# Mutating a minibinder against an ArsR-type helix-turn-helix protein

The starting design was a 63-residue minibinder set against an HTH arsR-type domain-containing protein from a Verrucomicrobiota bacterium. Every structure and outcome described here came from computational prediction, and none was measured in a laboratory.

Target sequence: MSAIDTAKEIARIASTATLGKDVIDLLEKKVTLLTEQVTTLETQNTDLKQKVANLGQQLAGVPPKGELHPDAVRLLKLLFEHDEGLTVSETARALGISKGIAQYHYDVLLDAEMVGLRLITLMGDKLTLLLKPTGRAYLVEHGHI

Starting design: MKYEEITIDVDIDYYEFRRLRDEDAIIRFVKRVVSRYIDSDDYEVDLEFRPGNLRLTIYTEAN

Co-folded model of the target and the binder:
């Protein structure tokens, strides 16, 4: 039930109780104003919550300029140790991070051409990440291996 | 050992392909495309992202 519907019910009751029309009109205006204020505040709350979530994501995982995020480096090192390749789930488990976070990092590495993808269908479907020469070069140049 | 190497270019926006969050969806897409070119269920596919397309390099054993 909206605040406007509540105001109308209150005005109906007040009219039955012989209150003046001016009082009923005032009550309706006040309830309408409060309804608009509640709606505005709810909208602002939703917008602010979304803004906080967006800023939080922008701040999380921001690497130093010219360097990869530490978790992306850990992923590259893991792939260096596993020539057979690893799935996103396997990398997430090995690094102790969520699959979603691991997926974000490999998307960055994929765009940088430091990792590649291979689908292997023998004994079940397996989509693996593989270290590419650019990724190996990054590890050497920055002293990680 | 004897392998056939088949290269396929699939017209797809690289950005749209990356928005596939589900690993299983990516696997299903690739398998659907590959099934148009080979009858085998046993193969390996390298995925190469390029501007405006996805290149698939399929390695399968020759019969």
């Amino acid at each position: 039930m909206s605040a406007i519907d509540t105001a109308k019910e209150i005005a109906r009751i007040a009219s039955t109780a012989t209150l003046g029309k001016d009082v009923i009109d005032l009550l309706e205006k006040k309830v309408t104003l409060l309804t608009e204020q509640v709606t505005t505040l709810e909208t602002q709350n939703t917008d602010l919550k979304q803004k906080v979530a967006n800023l939080g994501q922008q701040l999380a995982g921001v690497p130093p300029k010219g360097e990869l995020h530490p978790d992306a480096v850990r992923l590259l090192k893991l792939l260096f140790e596993h020539d057979e390749g690893l799935t996103v789930s396997e990398t997430a488990r090995a690094l102790g991070i969520s699959k979603g976070i691991a997926q974000y990092h490999y998307d960055v590495l994929l765009d940088a051409e430091m990792v590649g993808l291979r689908l292997i269908t023998l004994m079940g479907d397996k989509l693996t990440l593989l270290l590419k020469p650019t990724g190996r070069a990054y590890l050497v140049e920055h002293g990680h291996i | 050992m004897k392998y056939e190497e088949i290269t396929i270019d699939v017209d797809i926006d690289y950005y749209e392909f990356r928005r596939l969050r589900d690993e299983d969806a990516i696997i299903r897409f690739v398998k659907r495309v590959v099934s148009r070119y080979i009858d085998s269920d046993d193969y390996e596919v390298d995925l190469e992202f390029r501007p405006g397309n996805l290149r698939l390099t399929i390695y399968t054993e020759a019969n």

The binder's second strand and the loop before it ran alongside a target strand, with binder Y43, V45 and L47 forming backbone hydrogen bonds to target T121, L119 and L117, respectively. The binder's second helix lay over target L119, D125 and L127, while its first helix reached target D107 and D111. Each candidate was made from, and compared with, the best design so far, called the parent sequence. All mutations were in the binder.

## Y14K and Y43N

Y14, in the first helix, hydrogen-bonded to target D111, and loop residue Y43 rested against target T121. With lysine and asparagine in their places, the candidate was predicted to bind more weakly. K14 only grazed D111, while N43 kept the backbone bonds but lost the ring's packing. Either loss may have mattered.

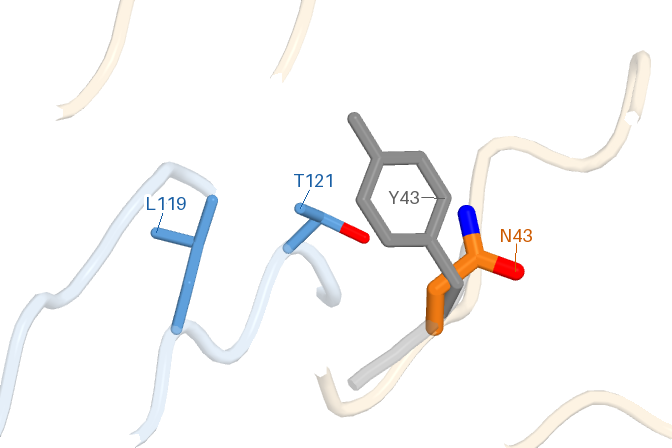
Y43N near target L119 and T121, with the old side chain in gray, the new one in orange and target residues in blue. The close-ups each come from a single predicted structure, whose polar contacts are dashed; the discussion ignores those that don't recur across predictions.

## Y14P, Y43F and E44I

The same tyrosines, contacting target D111 and T121, changed along with E44, a strand residue lying against target I120. Predicted binding was essentially unchanged, and the parent sequence stayed. P14 made no lasting contact, F43 preserved the T121 contacts, and I44 touched target R118 as well as I120. Neither tyrosine hydroxyl seemed essential, although the added packing could have offset a loss.

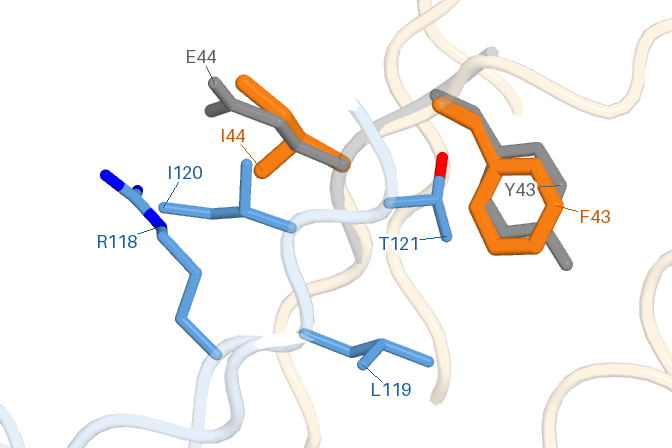
Y43F and E44I beside target R118 through T121, with the old binder overlaid on the new pose.

## R18Y, R21E and D46N

In the first helix, R18 touched target D107 and formed a salt bridge with D111, while R21 brushed target Q103. On the strand, D46 paired with target R118. The triple mutant ranked worse. Both salt bridges disappeared, and E21 still only brushed Q103. Removing positive charge near an acidic helix and negative charge beside an arginine probably spoiled the electrostatic match.

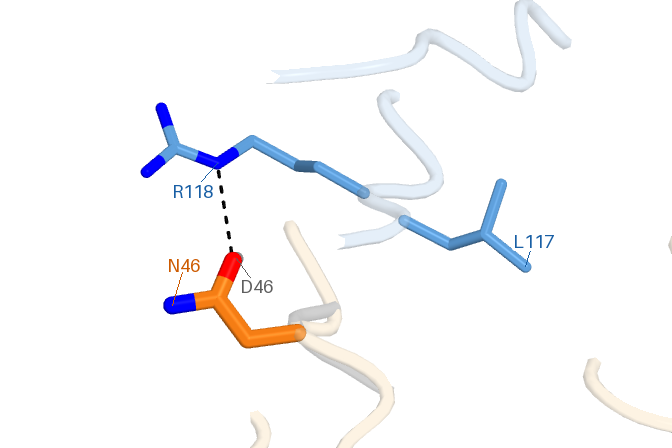
D46N beside target L117 and R118.

## K31P and D46Q

K31, in the second helix, formed a salt bridge with target D125, as D46 did with target R118. Replacing both was expected to reduce affinity sharply. The binder shifted, P31 met target L119, and both bridges vanished, along with the one between binder R18 and target D111. Proline lacks the backbone NH that helical hydrogen bonding uses, so helix distortion may have compounded the lost charges.

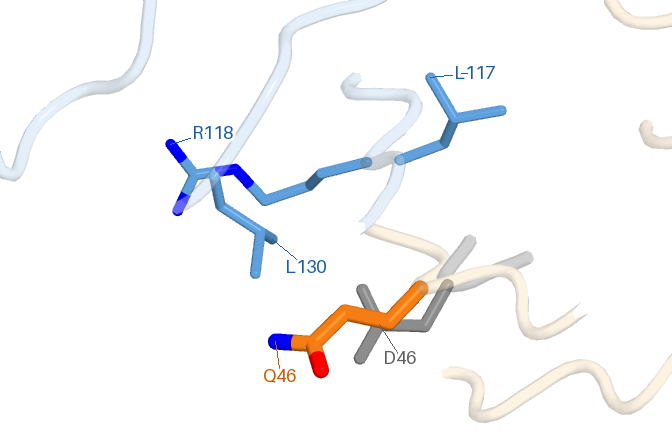
D46Q near target L117, R118 and L130.

## D41T, V45Y and D46L

Loop residue D41 and strand residue V45 had backbone hydrogen bonds with target T121 and L119, and D46 paired with target R118. This combination was predicted to be severely damaging. The backbone bonds survived and Y45 gained packing against L119 and T121, but L46 could not form the salt bridge, and binder K31 and Y43 lost packing. The bulky new ring may have crowded its neighbors.

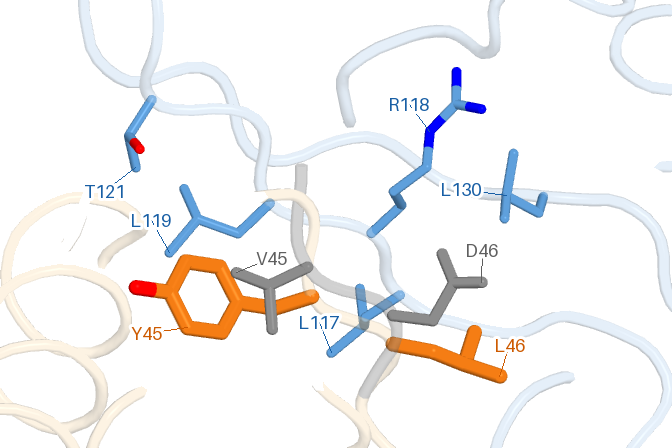
V45Y and D46L among target L117, R118, L119, T121 and L130.

## F17E and L47I

F17, in the first helix, had no consistent target contact, whereas strand residue L47 both hydrogen-bonded to and packed against target L117. The candidate was predicted to bind more tightly and became the parent sequence. I47 retained both interactions, E17 made no lasting contact, and binder R18 lost its bridge to target D111, so the contacts did not explain the gain. Isoleucine's preference for strands may have helped, but neither mutation was tested alone.

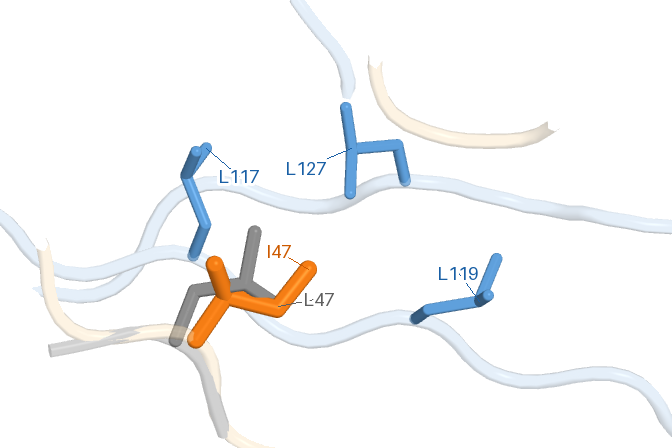
L47I near target L117, L119 and L127, with the old binder overlaid on the new pose.

## K31D and E48Q

K31 paired with target D125, while strand residue E48 had no regular partner on the target. Mutating them was expected to reduce affinity. Q48 remained uninvolved, but D31 put a negative charge beside D125. Turning attraction into repulsion was the likeliest cause.

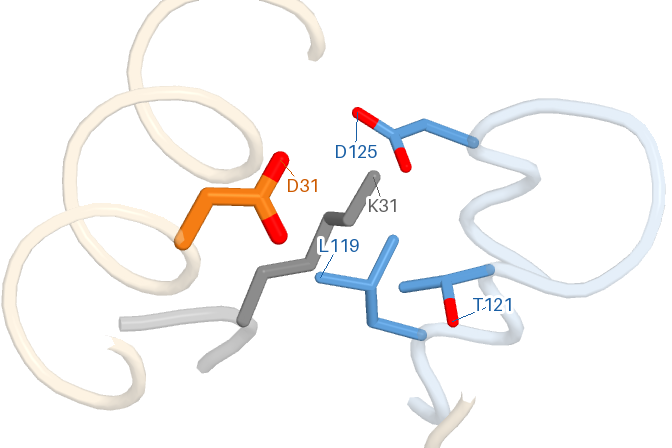
K31D near target L119, T121 and D125.

## R21L and Y43R

In this parent sequence, R21 had a backbone hydrogen bond with target Q103, and Y43 still lay against target T121. The candidate ranked far worse. L21 lost its contact, R43 kept only the backbone bonds, and binder E44 and I47 no longer packed against target I120 and L117. That spread of losses suggested a looser fit along the strand.

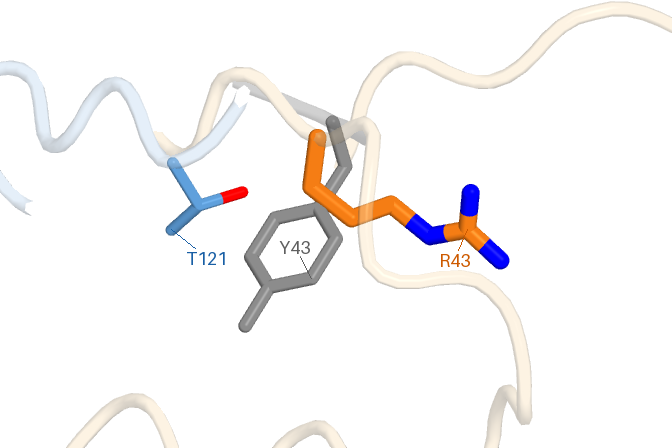
Y43R beside target T121, with the old binder overlaid on the new pose.

## E23P, I26L and V45A

E23 and I26, in the second helix, both touched target L127, and E23 also formed a salt bridge with target K99. V45 bonded through its backbone to target L119. Together these mutations were expected to enhance affinity, and all three were carried forward.

P23 gave up the salt bridge and only skimmed the target, while L26 and A45 kept their predecessors' contacts. Binder R21 gained packing against target L110, and I47 lost its packing against target L117. Proline is often comfortable near the start of a helix, and the smaller alanine may have let the binder settle differently, but the individual contributions could not be separated.

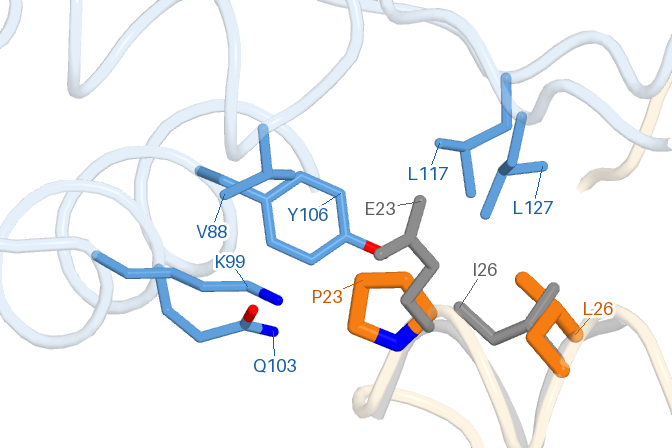
E23P and I26L among target V88, K99, Q103, Y106, L117 and L127.

## D41P and D42E

In the loop, D41 had a backbone hydrogen bond with target T121, and D42 lightly touched target T121 and L122. The pair was predicted to be tolerated, without displacing the parent sequence. P41 kept the bond, and the longer E42 rested against L122. The bond apparently did not depend on an aspartate side chain.

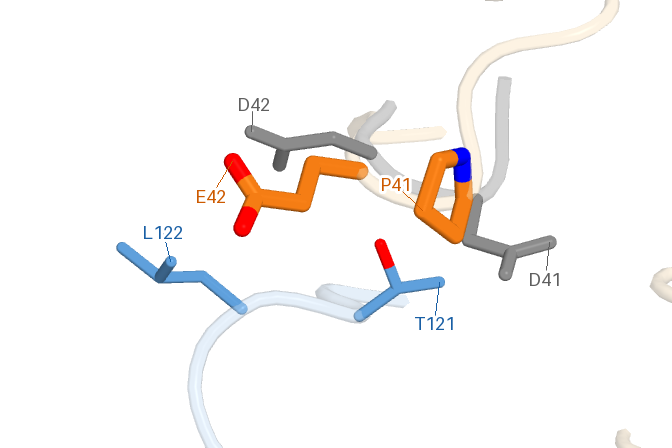
D41P and D42E beside target T121 and L122.

## I27T and D42R

I27, in the second helix, nestled against target L119, D125 and L127, while D42 made only glancing contact with the target loop. This candidate ranked about level with the parent sequence and was not retained. T27 kept only the D125 contact, R42 packed against target L122, and binder R21 gained a backbone hydrogen bond with target Y106. Gains and losses may have balanced.

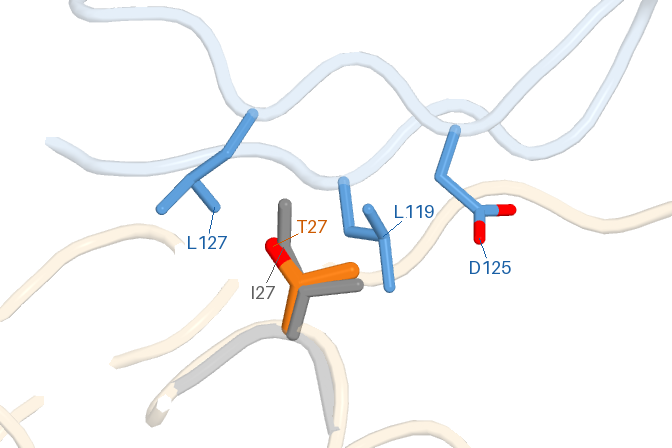
I27T beside target L119, D125 and L127.

## I27T and Y43F

Here the change at I27, which touched target L119, D125 and L127, accompanied removal of the hydroxyl from Y43 beside target T121. Expected affinity hardly moved, so the parent sequence remained. T27 lost L127, while F43 kept the T121 interactions and also reached L119. Phenylalanine again appeared an adequate substitute for tyrosine.

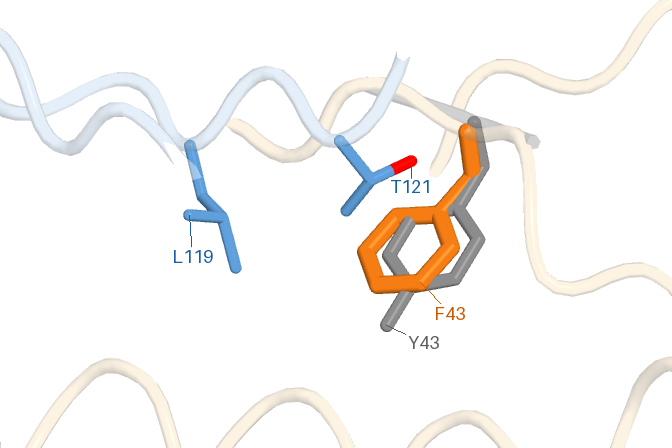
Y43F beside target L119 and T121.

## D42R and E44I

D42 skimmed target T121 and L122, and E44 leaned on target I120. Their replacement was predicted to be neutral and was not adopted. R42 packed against L122 and hydrogen-bonded to its backbone, while I44 spread across target R118, I120 and L122. The extra contacts brought no clear benefit, a reminder that touching more of a target need not improve a design.

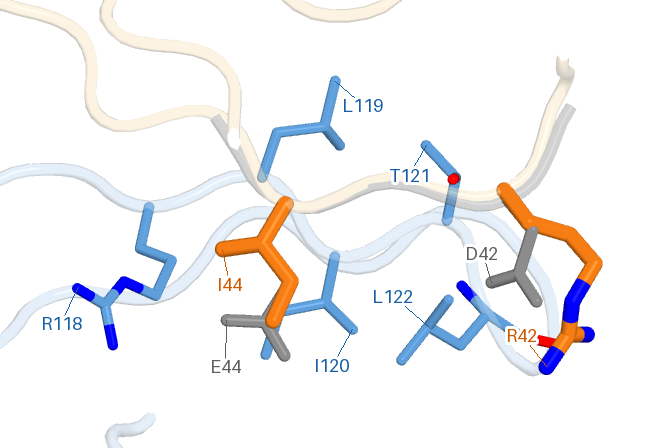
D42R and E44I along target R118 through L122, with the old binder overlaid on the new pose.

## I27T, D42R and R50K

Mutations at I27, against target L119, D125 and L127, and D42, near target L122, were joined by one at R50, a strand residue without a stable target contact. The ranking was much the same, leaving the parent sequence in place. The contacts repeated those seen with I27T and D42R alone, and K50 added none. That comparison suggested R50K itself had little effect.

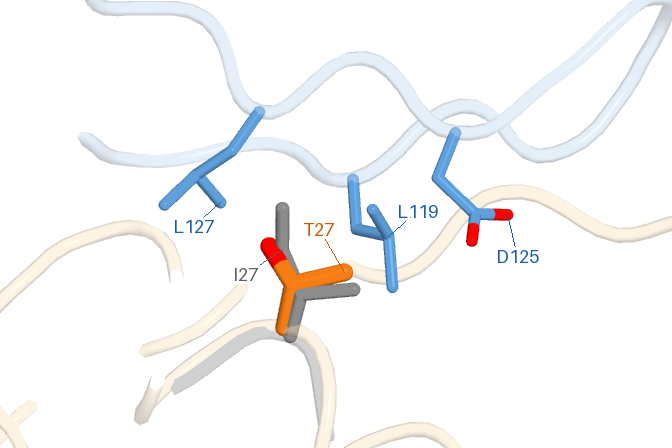
I27T near target L119, D125 and L127.

## D42I and I47F

D42 sat loosely by target T121 and L122, and I47 held target L117 through its backbone. The candidate was predicted to bind far more weakly. I42 engaged T121, and F47 contacted target L117, R118, L119 and L127. However, binder V30 and K31 lost their packing against target L119 and D125, and D41 lost its bond to T121. The large ring may have wedged the second helix away, although I42 could also have contributed.

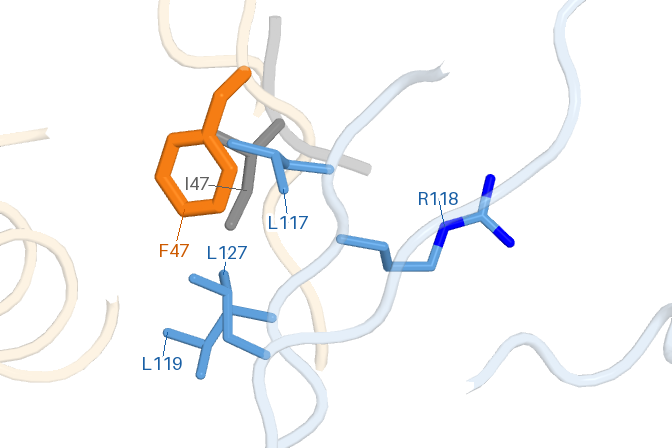
I47F among target L117, R118, L119 and L127.

## I27V and Y43Q

I27 lay against target L119, D125 and L127, and Y43 against target T121. Substituting valine and glutamine was expected to reduce affinity greatly. V27 retained the same partners, whereas Q43 kept the backbone bonds but lost the packing. As with asparagine and arginine at position 43, the missing aromatic ring was a plausible cause.

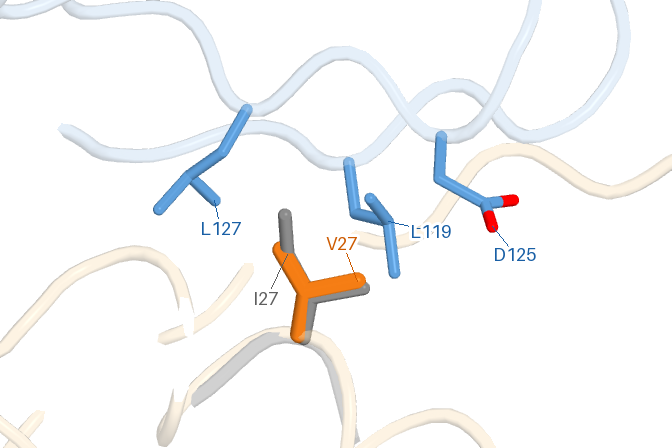
I27V beside target L119, D125 and L127.

## R21E, I27E and Y43W

By now R21 formed salt bridges with target D107 and D111 and also contacted Q103 and L110. I27 touched target L119, D125 and L127, and Y43 touched target T121. The mutations were predicted to be highly damaging. E21 lost both bridges, E27 brought a like charge near D125, and binder L26 and F49 lost packing against target L127 and L110. W43 preserved the T121 contacts and added L119. Charge mismatch seemed the main problem, though a cost from tryptophan's bulk could not be excluded.

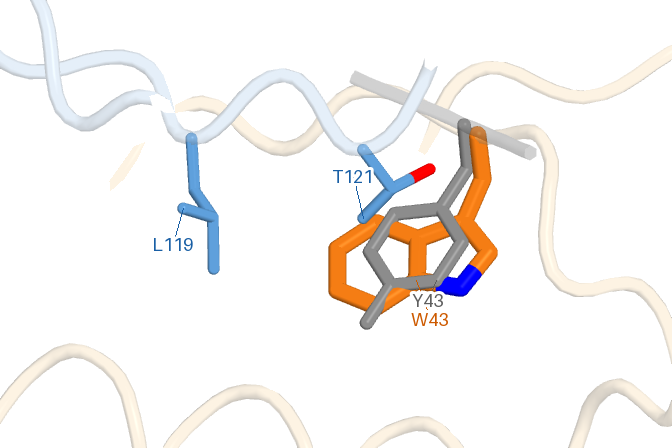
Y43W beside target L119 and T121, with the old binder overlaid on the new pose.

## The final design: F17E, E23P, I26L, V45A and L47I

The best design overall carried these five mutations. It ranked far better than the starting design, and its interface was predicted with confidence.

Final sequence: MKYEEITIDVDIDYYEERRLRDPDALIRFVKRVVSRYIDSDDYEADIEFRPGNLRLTIYTEAN

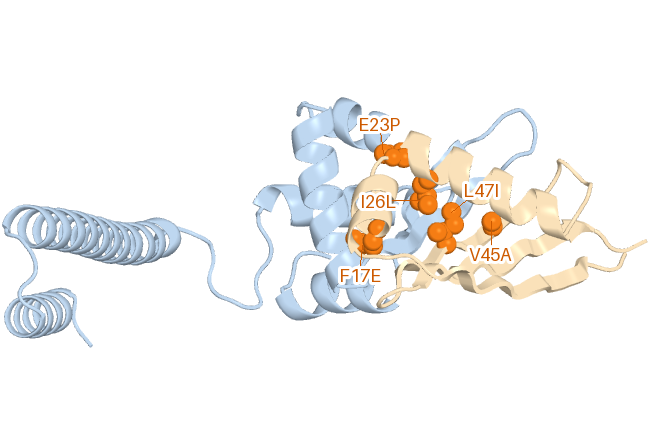
The final complex, with the target in pale blue, the binder in pale orange and side chains that differ from the start as orange spheres.

## What this target wanted from a binder

The predictions favored backbone pairing of binder positions 43, 45 and 47 with target T121, L119 and L117. Tyrosine or phenylalanine suited position 43, while alanine at 45 and isoleucine at 47 each belonged to an improved candidate. Hydrophobic binder residues L26, I27 and V30 covered target L119 and L127, with threonine tolerated at 27, and F49 covered target L110 and L117.

Around this core, the predictions favored complementary charges: binder R21 facing target D107 and D111, K31 facing D125, and D46 facing R118. The match did not have to be perfect, since binder E17 ended up near target D111. Positions 41, 42, 44 and 50 accepted some substitutions without clear gain.

Candidates ranked worse when they removed or reversed the charge at 21, 31 or 46, put glutamate at 27 or proline at 31, lost the ring at 43, or added a ring at 45 or 47. Because the mutations came in groups, these cautions remained inferences, best supported where different candidates pointed the same way.